Mutating a minibinder against an archaeal DUF5680 protein

The surface covered by the binder ran from a helix, through an acidic loop, onto neighbouring strands of the target, a DUF5680 domain-containing protein from a Candidatus Bathyarchaeota archaeon. A 64-residue minibinder lay across it with two helices.

Target sequence, possibly one domain of the protein: MELEDFLVMAKKSTNGSQEAEPVQLNDGSKEYRFEMENYVFRDRFFGGNPFVGEEVVYWKGDPIWSMNYYGKATSRTPEEVFKFLTKVLGAVEKKKPYRGTERFSDGLWEYRFMSRGNVYSFWGEEEVINNGIKVHWLRFHGGEIGEQPINTIGV

Starting binder: NNSHLSLEERMMLEIKEGLKEAKEEFAEIVKAEGTEGFSKEDLGHNYQSLASEVISEKIKELLQ

Folding the sequences together gives this model.
Amino acid sequence: MELEDFLVMAKKSTNGSQEAEPVQLNDGSKEYRFEMENYVFRDRFFGGNPFVGEEVVYWKGDPIWSMNYYGKATSRTPEEVFKFLTKVLGAVEKKKPYRGTERFSDGLWEYRFMSRGNVYSFWGEEEVINNGIKVHWLRFHGGEIGEQPINTIGV
Amino acid sequence: NNSHLSLEERMMLEIKEGLKEAKEEFAEIVKAEGTEGFSKEDLGHNYQSLASEVISEKIKELLQ
């Protein structure tokens, strides 16, 4: 199983699912966790609105990949923005498994992201437009986690 | 049962079903065994591990 395949399954099962529930941690954060074979995915985040979080993938217990994000819903009804974002995150694709799909529409709701780099080293930003009004922005970055020398991931 | 659905659509349905099954199974475990000696954080992680196992099995079956 490739990292990108695991990320798609993990994100669809957690932050991309209306049915998934995060765990409240003692440090004021919440966390999603998903495990399959030798992989573990964690998505730990702080806040409500604005919000900040970090995804980490482990392979056989070693951290090999991460993504950090910081975002805000700028709507008077941010709950609607978050509900739409979850639907978008559930549409995550293997090609760029950072957030959702690069473009997503549902009626008057529109989502897109832009990125530079690749899954091993990237940065980008996303936005949501509702009925022509920007109601969300977010910035993200991430990539592989290296150690000296890295024999567990071959880089 | 839904041969017109894409693999992605079928995967999302299996994930939803797996989450529902894990929630029900975990509730039965807690009812039977209680929570003595476990923090809320411990219980949360135990649930997420169970949900991962249930979902992983459904995905493996779907991909066969």

All structures and effects here came from computed predictions of the interface, and none was measured. Each step mutated the incumbent, the best binder up to that point.

Step 1, E41Q+Q48R: binder likely far looser than the incumbent. On the binder's second helix, Glu41 had rested on target Leu25, while Gln48 lay against target Val23 and Arg33 and hydrogen-bonded to the Glu31 backbone. The variant had no reliable placement. Arginine may have been too long, or repelled by Arg33, though the mutations were not separated.

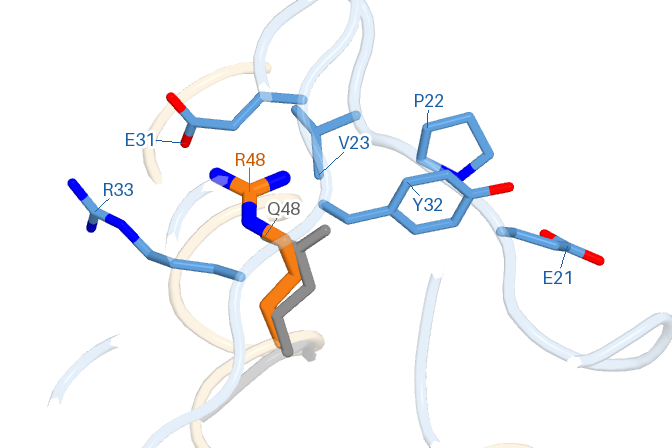
Q48R overlaid on the earlier pose near target Val23, Glu31 and Arg33, with the old side chain gray, the new one orange and target residues blue. Throughout, dashed lines are the polar contacts of just the one model drawn; the text goes by what most predictions agree on, which may be fewer bonds.

With K16E+S52D in place at step 2, predicted binding was much weaker than for the incumbent. Binder Lys16, on the first helix, had touched target Glu19, and binder Ser52 had sat against target Phe34 and Glu35, bonding to the latter's backbone. No dependable pose emerged. Each mutation put an acid near a target glutamate, so repulsion was a plausible cause.

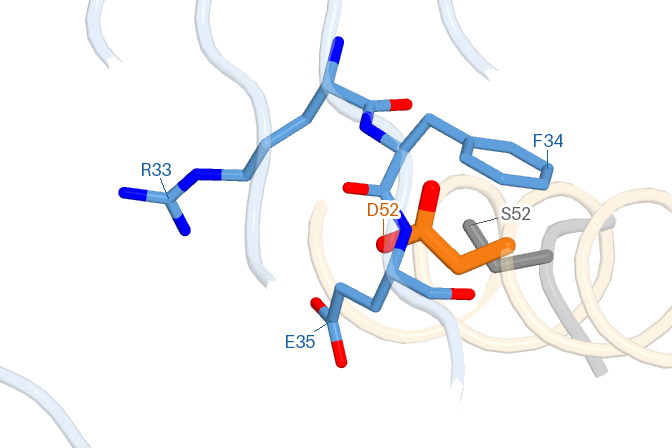
S52D overlaid on the earlier pose beside target Arg33, Phe34 and Glu35.

Step 3 looked at G44P+H45D, which severely impaired modelled binding. Binder Gly44 had only grazed target Val23, but His45 had leaned on it and hydrogen-bonded to target Glu31. The variant's position was uncertain. Proline could have distorted the helix, and aspartate would have faced Glu31 with a like charge.

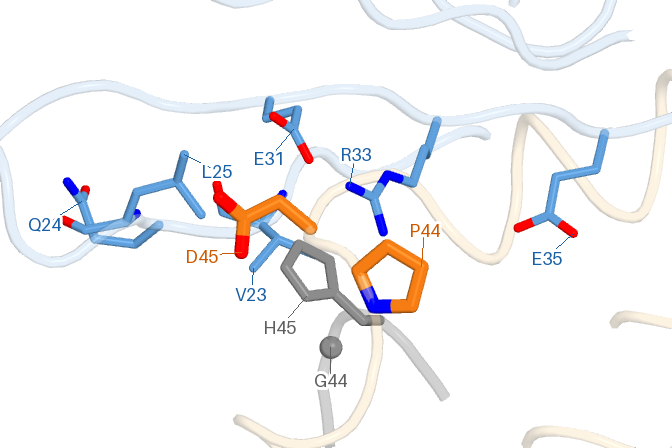
G44P+H45D overlaid on the earlier pose near target Val23, Leu25 and Glu31.

Step 4, Q48E+S49W: binder likely much looser than the incumbent, with no trustworthy pose. Glutamate kept the shape of binder Gln48 but lacked the amide hydrogens that can bond to a backbone carbonyl, such as that of target Glu31. Binder Ser49 had merely brushed target Glu35, and tryptophan may have been too bulky there.

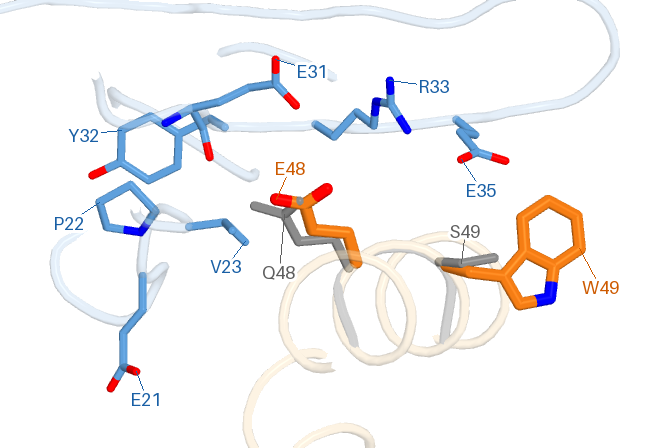
Q48E+S49W overlaid on the earlier pose near target Glu31, Arg33 and Glu35.

With I15L+L19G at step 5, binding was predicted to be far weaker. Binder Ile15 had nestled against target Lys12 and Ser13, and binder Leu19 had covered target Glu19 and Ala20. The complex could not be modelled with confidence. Glycine removed a packing side chain and tends to loosen helices, which may have mattered, as may the altered branching at position 15.

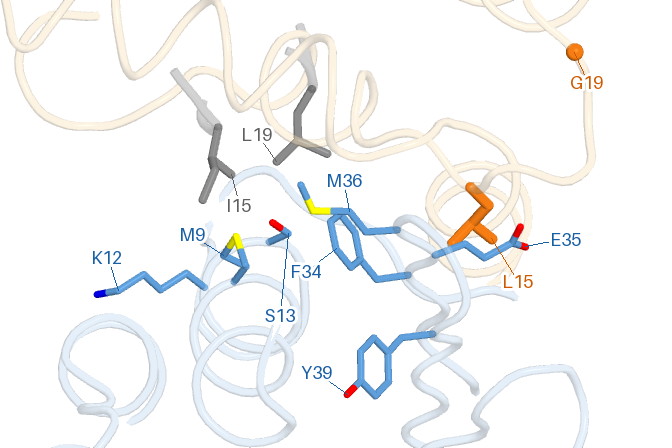
I15L+L19G overlaid on the earlier pose near target Lys12, Ser13 and Phe34.

Step 6 examined M12K+K16R, which impaired predicted binding. Binder Met12 had lain along target Lys12, and its replacement brought a positive charge close to that lysine. Binder Arg16 kept the contact with target Glu19 and added a salt bridge. The repulsion at position 12 apparently outweighed any benefit from that bridge.

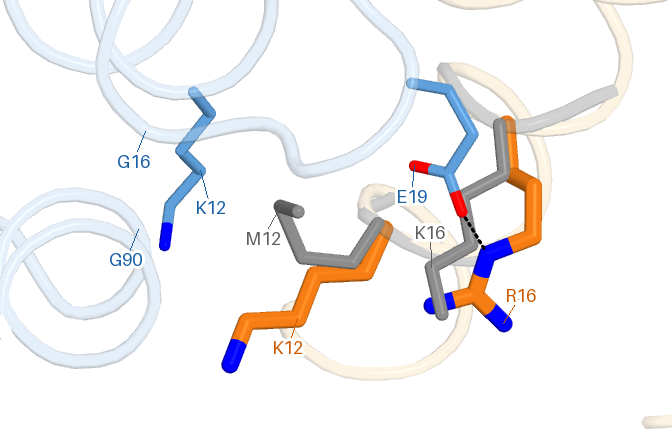
M12K+K16R with target Lys12, Gly16, Glu19 and Gly90.

Step 7, Q48V+S56M: binder likely far looser than the incumbent. Valine could not reproduce the hydrogen bond from binder Gln48 to target Glu31. Methionine gave up the hydroxyl of binder Ser56, which had bonded to the target Glu35 backbone and sat beside Met36. Either change might explain why no convincing pose was found.

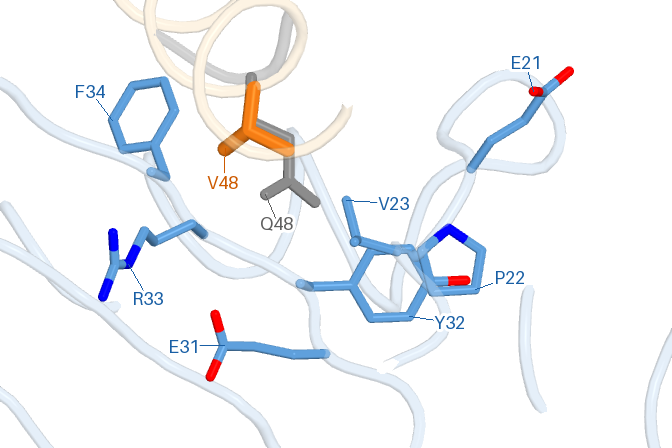
Q48V overlaid on the earlier pose near target Val23, Glu31 and Arg33.

With S52Q+S56A at step 8, computed binding was much weaker and the placement unreliable. These binder serines, a helical turn apart, had each bonded to the backbone of target Glu35. A small hydroxyl suits a helix lying close against a strand, and glutamine was perhaps too long while alanine offered no polar group.

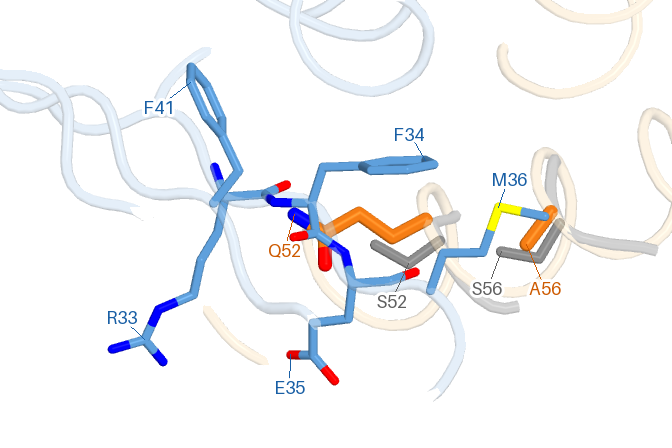
S52Q+S56A overlaid on the earlier pose near target Phe34, Glu35 and Met36.

Step 9 looked at L19Q+K23E, which improved predicted binding. Binder Gln19 retained leucine's contact with target Glu19 and Ala20 and added a hydrogen bond to the target Ser13 backbone. Binder Lys23 had formed a salt bridge with target Glu21, whereas Glu23 had no lasting partner. The new bond seemed the likelier source of the gain, although it was not isolated. Both mutations were carried forward in the new incumbent.

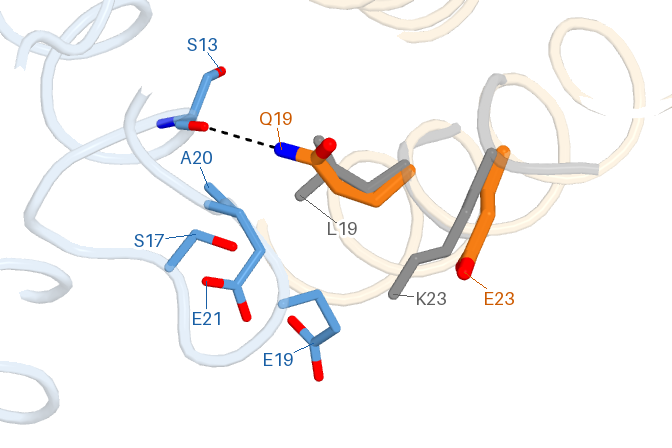
L19Q+K23E with target Ser13, Glu19, Ala20 and Glu21.

Step 10, E8L+I59Q: binder likely much looser than the incumbent, with its position unresolved. Leucine could not maintain the salt bridge from binder Glu8 to target Lys12. Glutamine put a polar amide where binder Ile59 had packed against target Met9 and Met36. Both probably suited their surroundings less well than the originals.

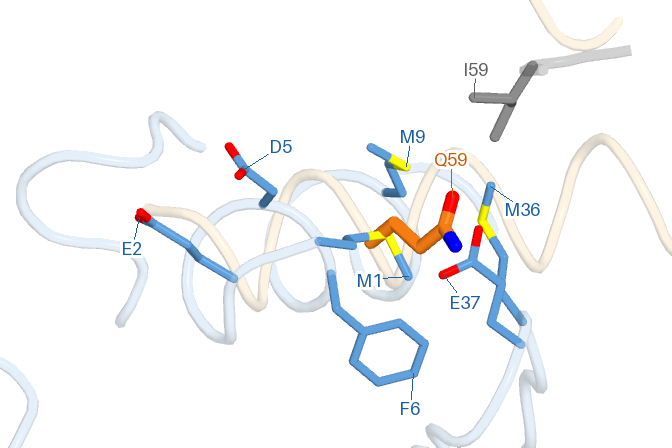
I59Q overlaid on the earlier pose near target Met9, Met36 and Glu37.

With E8Y+Q48Y at step 11, expected binding was far weaker than for the incumbent. The charge on binder Glu8 that paired with target Lys12 was again removed, and a rigid ring replaced binder Gln48 against target Val23 and Arg33. No credible pose remained, possibly through crowding, the missing charge or both.

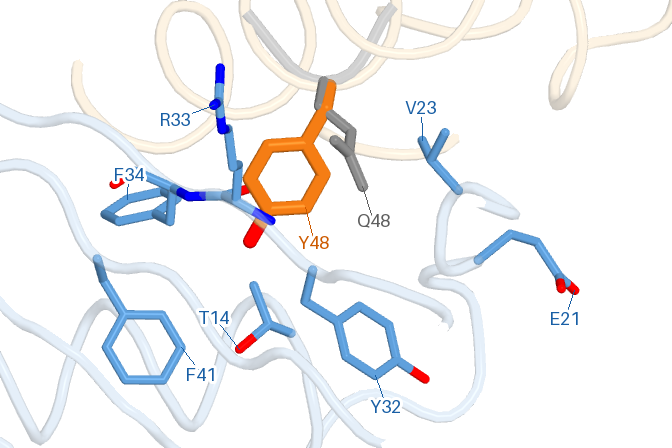
Q48Y overlaid on the earlier pose near target Val23, Arg33 and Phe34.

Step 12 examined E41M+L63F, which impaired modelled binding. In the incumbent, binder Glu41 touched target Leu25 and hydrogen-bonded to Asn26. Methionine touched both but made no such bond. Binder Phe63, like the leucine before it, hardly reached target Met9. The lost polar contact was the most apparent explanation.

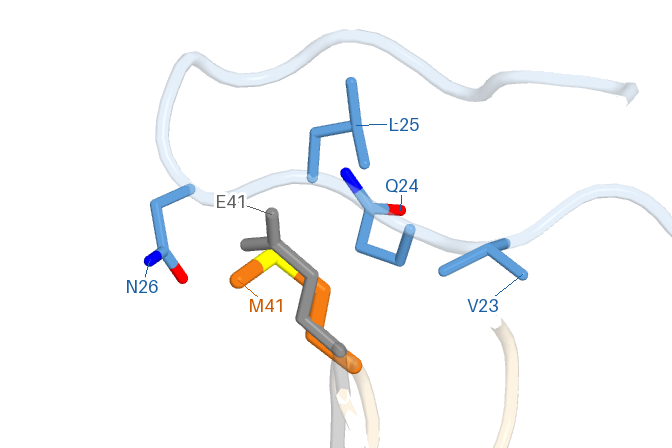
E41M with target Val23, Gln24, Leu25 and Asn26.

Step 13, Q19Y+E41Q: binder likely tighter than the incumbent. Binder Tyr19 preserved the bond to the target Ser13 backbone and the packing on Glu19 and Ala20. Binder Gln41 stayed on target Leu25, also reached Val23, and bonded to the Asn26 backbone. Elsewhere, binder Gln48 gained a bond to the target Glu21 backbone, while binder Ile55 lost touch with target Ser13.

A broader ring and a neutral amide may both have fitted this acidic surface better, but neither could be credited alone. The pair was kept in the new incumbent. Since E41Q was tolerated here, Q48R became the stronger suspect for step 1.

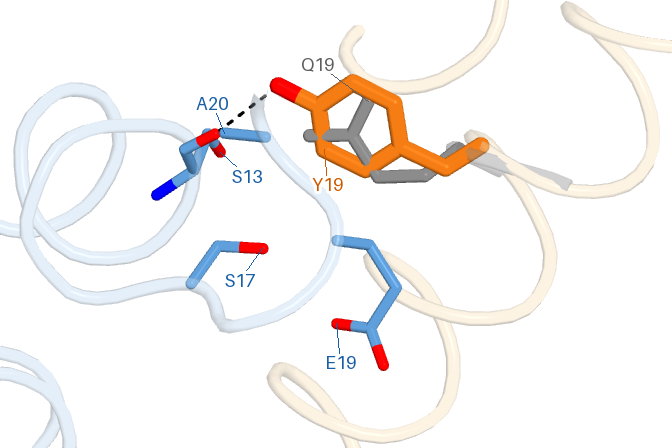
Q19Y with target Ser13, Ser17, Glu19 and Ala20.

With K31E+Q48R at step 14, predicted binding was much weaker and the pose doubtful. Binder Lys31 had made no persistent target contact, whereas binder Gln48 had bonded to the backbones of target Glu21 and Glu31 while lying on Val23 and Arg33. That contrast pointed toward the arginine.

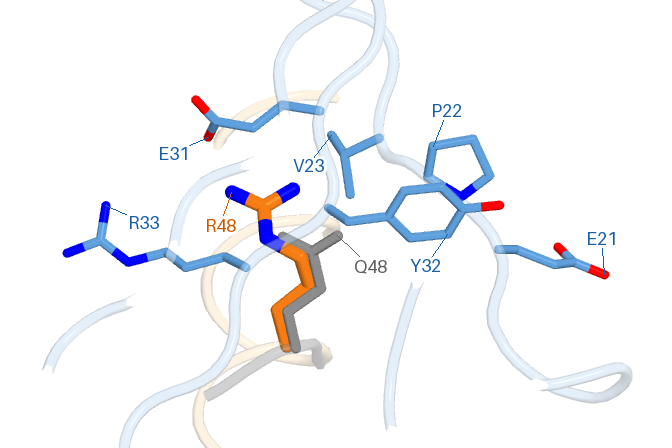
Q48R with target Glu21, Val23, Glu31 and Arg33.

Step 15 looked at H45K+Q48R, which sharply impaired computed binding. Binder His45 had bonded to target Glu31 and packed against Val23 and Arg33. Lysine might in principle have paired with Glu31, but the mutations brought long cationic side chains toward Arg33 together, and no secure placement was found.

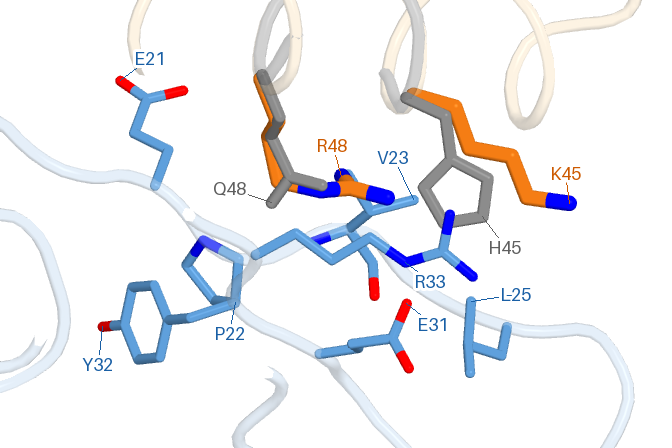
H45K+Q48R overlaid on the earlier pose near target Val23, Glu31 and Arg33.

Step 16, E14V+Q48R: binder likely far looser than the incumbent, again without a reliable pose. Binder Glu14 had no regular partner on the target, although valine could have weakened the first helix. The recurring loss alongside different companion mutations suggested that arginine could not take over the backbone bonding of binder Gln48.

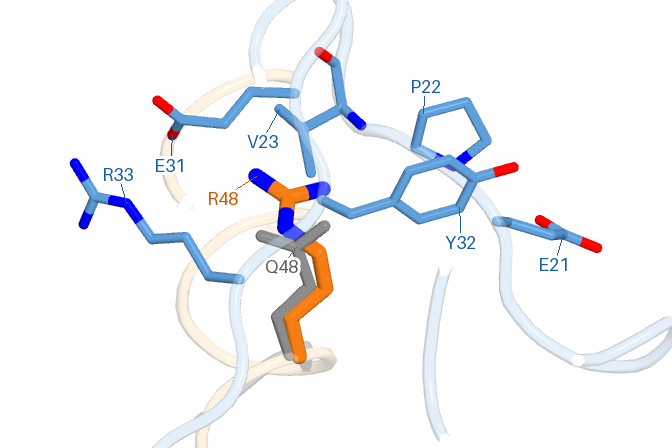
Q48R overlaid on the earlier pose near target Glu21, Glu31 and Arg33.

With Q48N+S56R at step 17, binding was predicted to be much weaker, and the pose was uncertain. Asparagine kept the amide of binder Gln48 but, being shorter, may not have reached the backbones of target Glu21 and Glu31. Arginine added bulk and charge where binder Ser56 had sat against target Met36, so the cause stayed ambiguous.

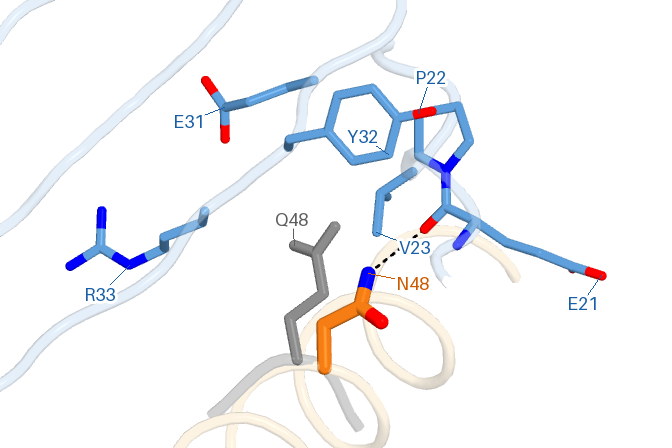
Q48N with target Glu21, Val23, Glu31 and Arg33.

The best binder overall came from step 13 and differed from the start by L19Y+K23E+E41Q. It was predicted to bind far better than the starting design, with a confidently modelled interface.

Final binder: NNSHLSLEERMMLEIKEGYKEAEEEFAEIVKAEGTEGFSKQDLGHNYQSLASEVISEKIKELLQ

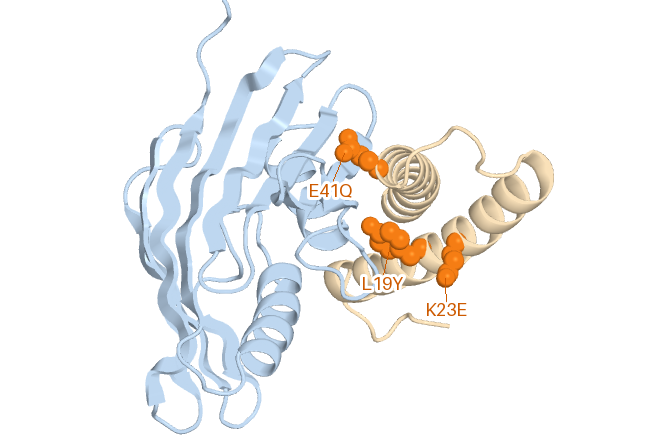
The final complex, with the target pale blue, the binder pale orange and side chains that differ from the start as orange spheres.

On the binder's first helix, the predictions favored an acidic Glu8 opposite target Lys12, with nonpolar Met11, Met12 and Ile15 covering the stretch around target Met9, Lys12 and Ser13. Binder Lys16 lay against target Glu19. Position 19 did best in designs with a side chain that could both cover the target loop and bond to the Ser13 backbone, glutamine or tyrosine. The salt bridge from position 23 appeared dispensable.

On the second helix, they favored a polar Gln41 reaching the target Asn26 backbone, His45 paired with target Glu31, and Gln48 linking the backbones of target Glu21 and Glu31. Small serines at 52 and 56 and hydrophobic Ile55 and Ile59 completed the fit against target Phe34, Glu35, Met36 and Met9. Every variant that replaced Gln48 fared far worse, though each carried another mutation. With the same caveat, the predictions argued against positive charge beside target Lys12 or Arg33, acids at binder positions 16, 45 and 52, glycine or proline in the contacting helices, and larger residues in place of the interface serines.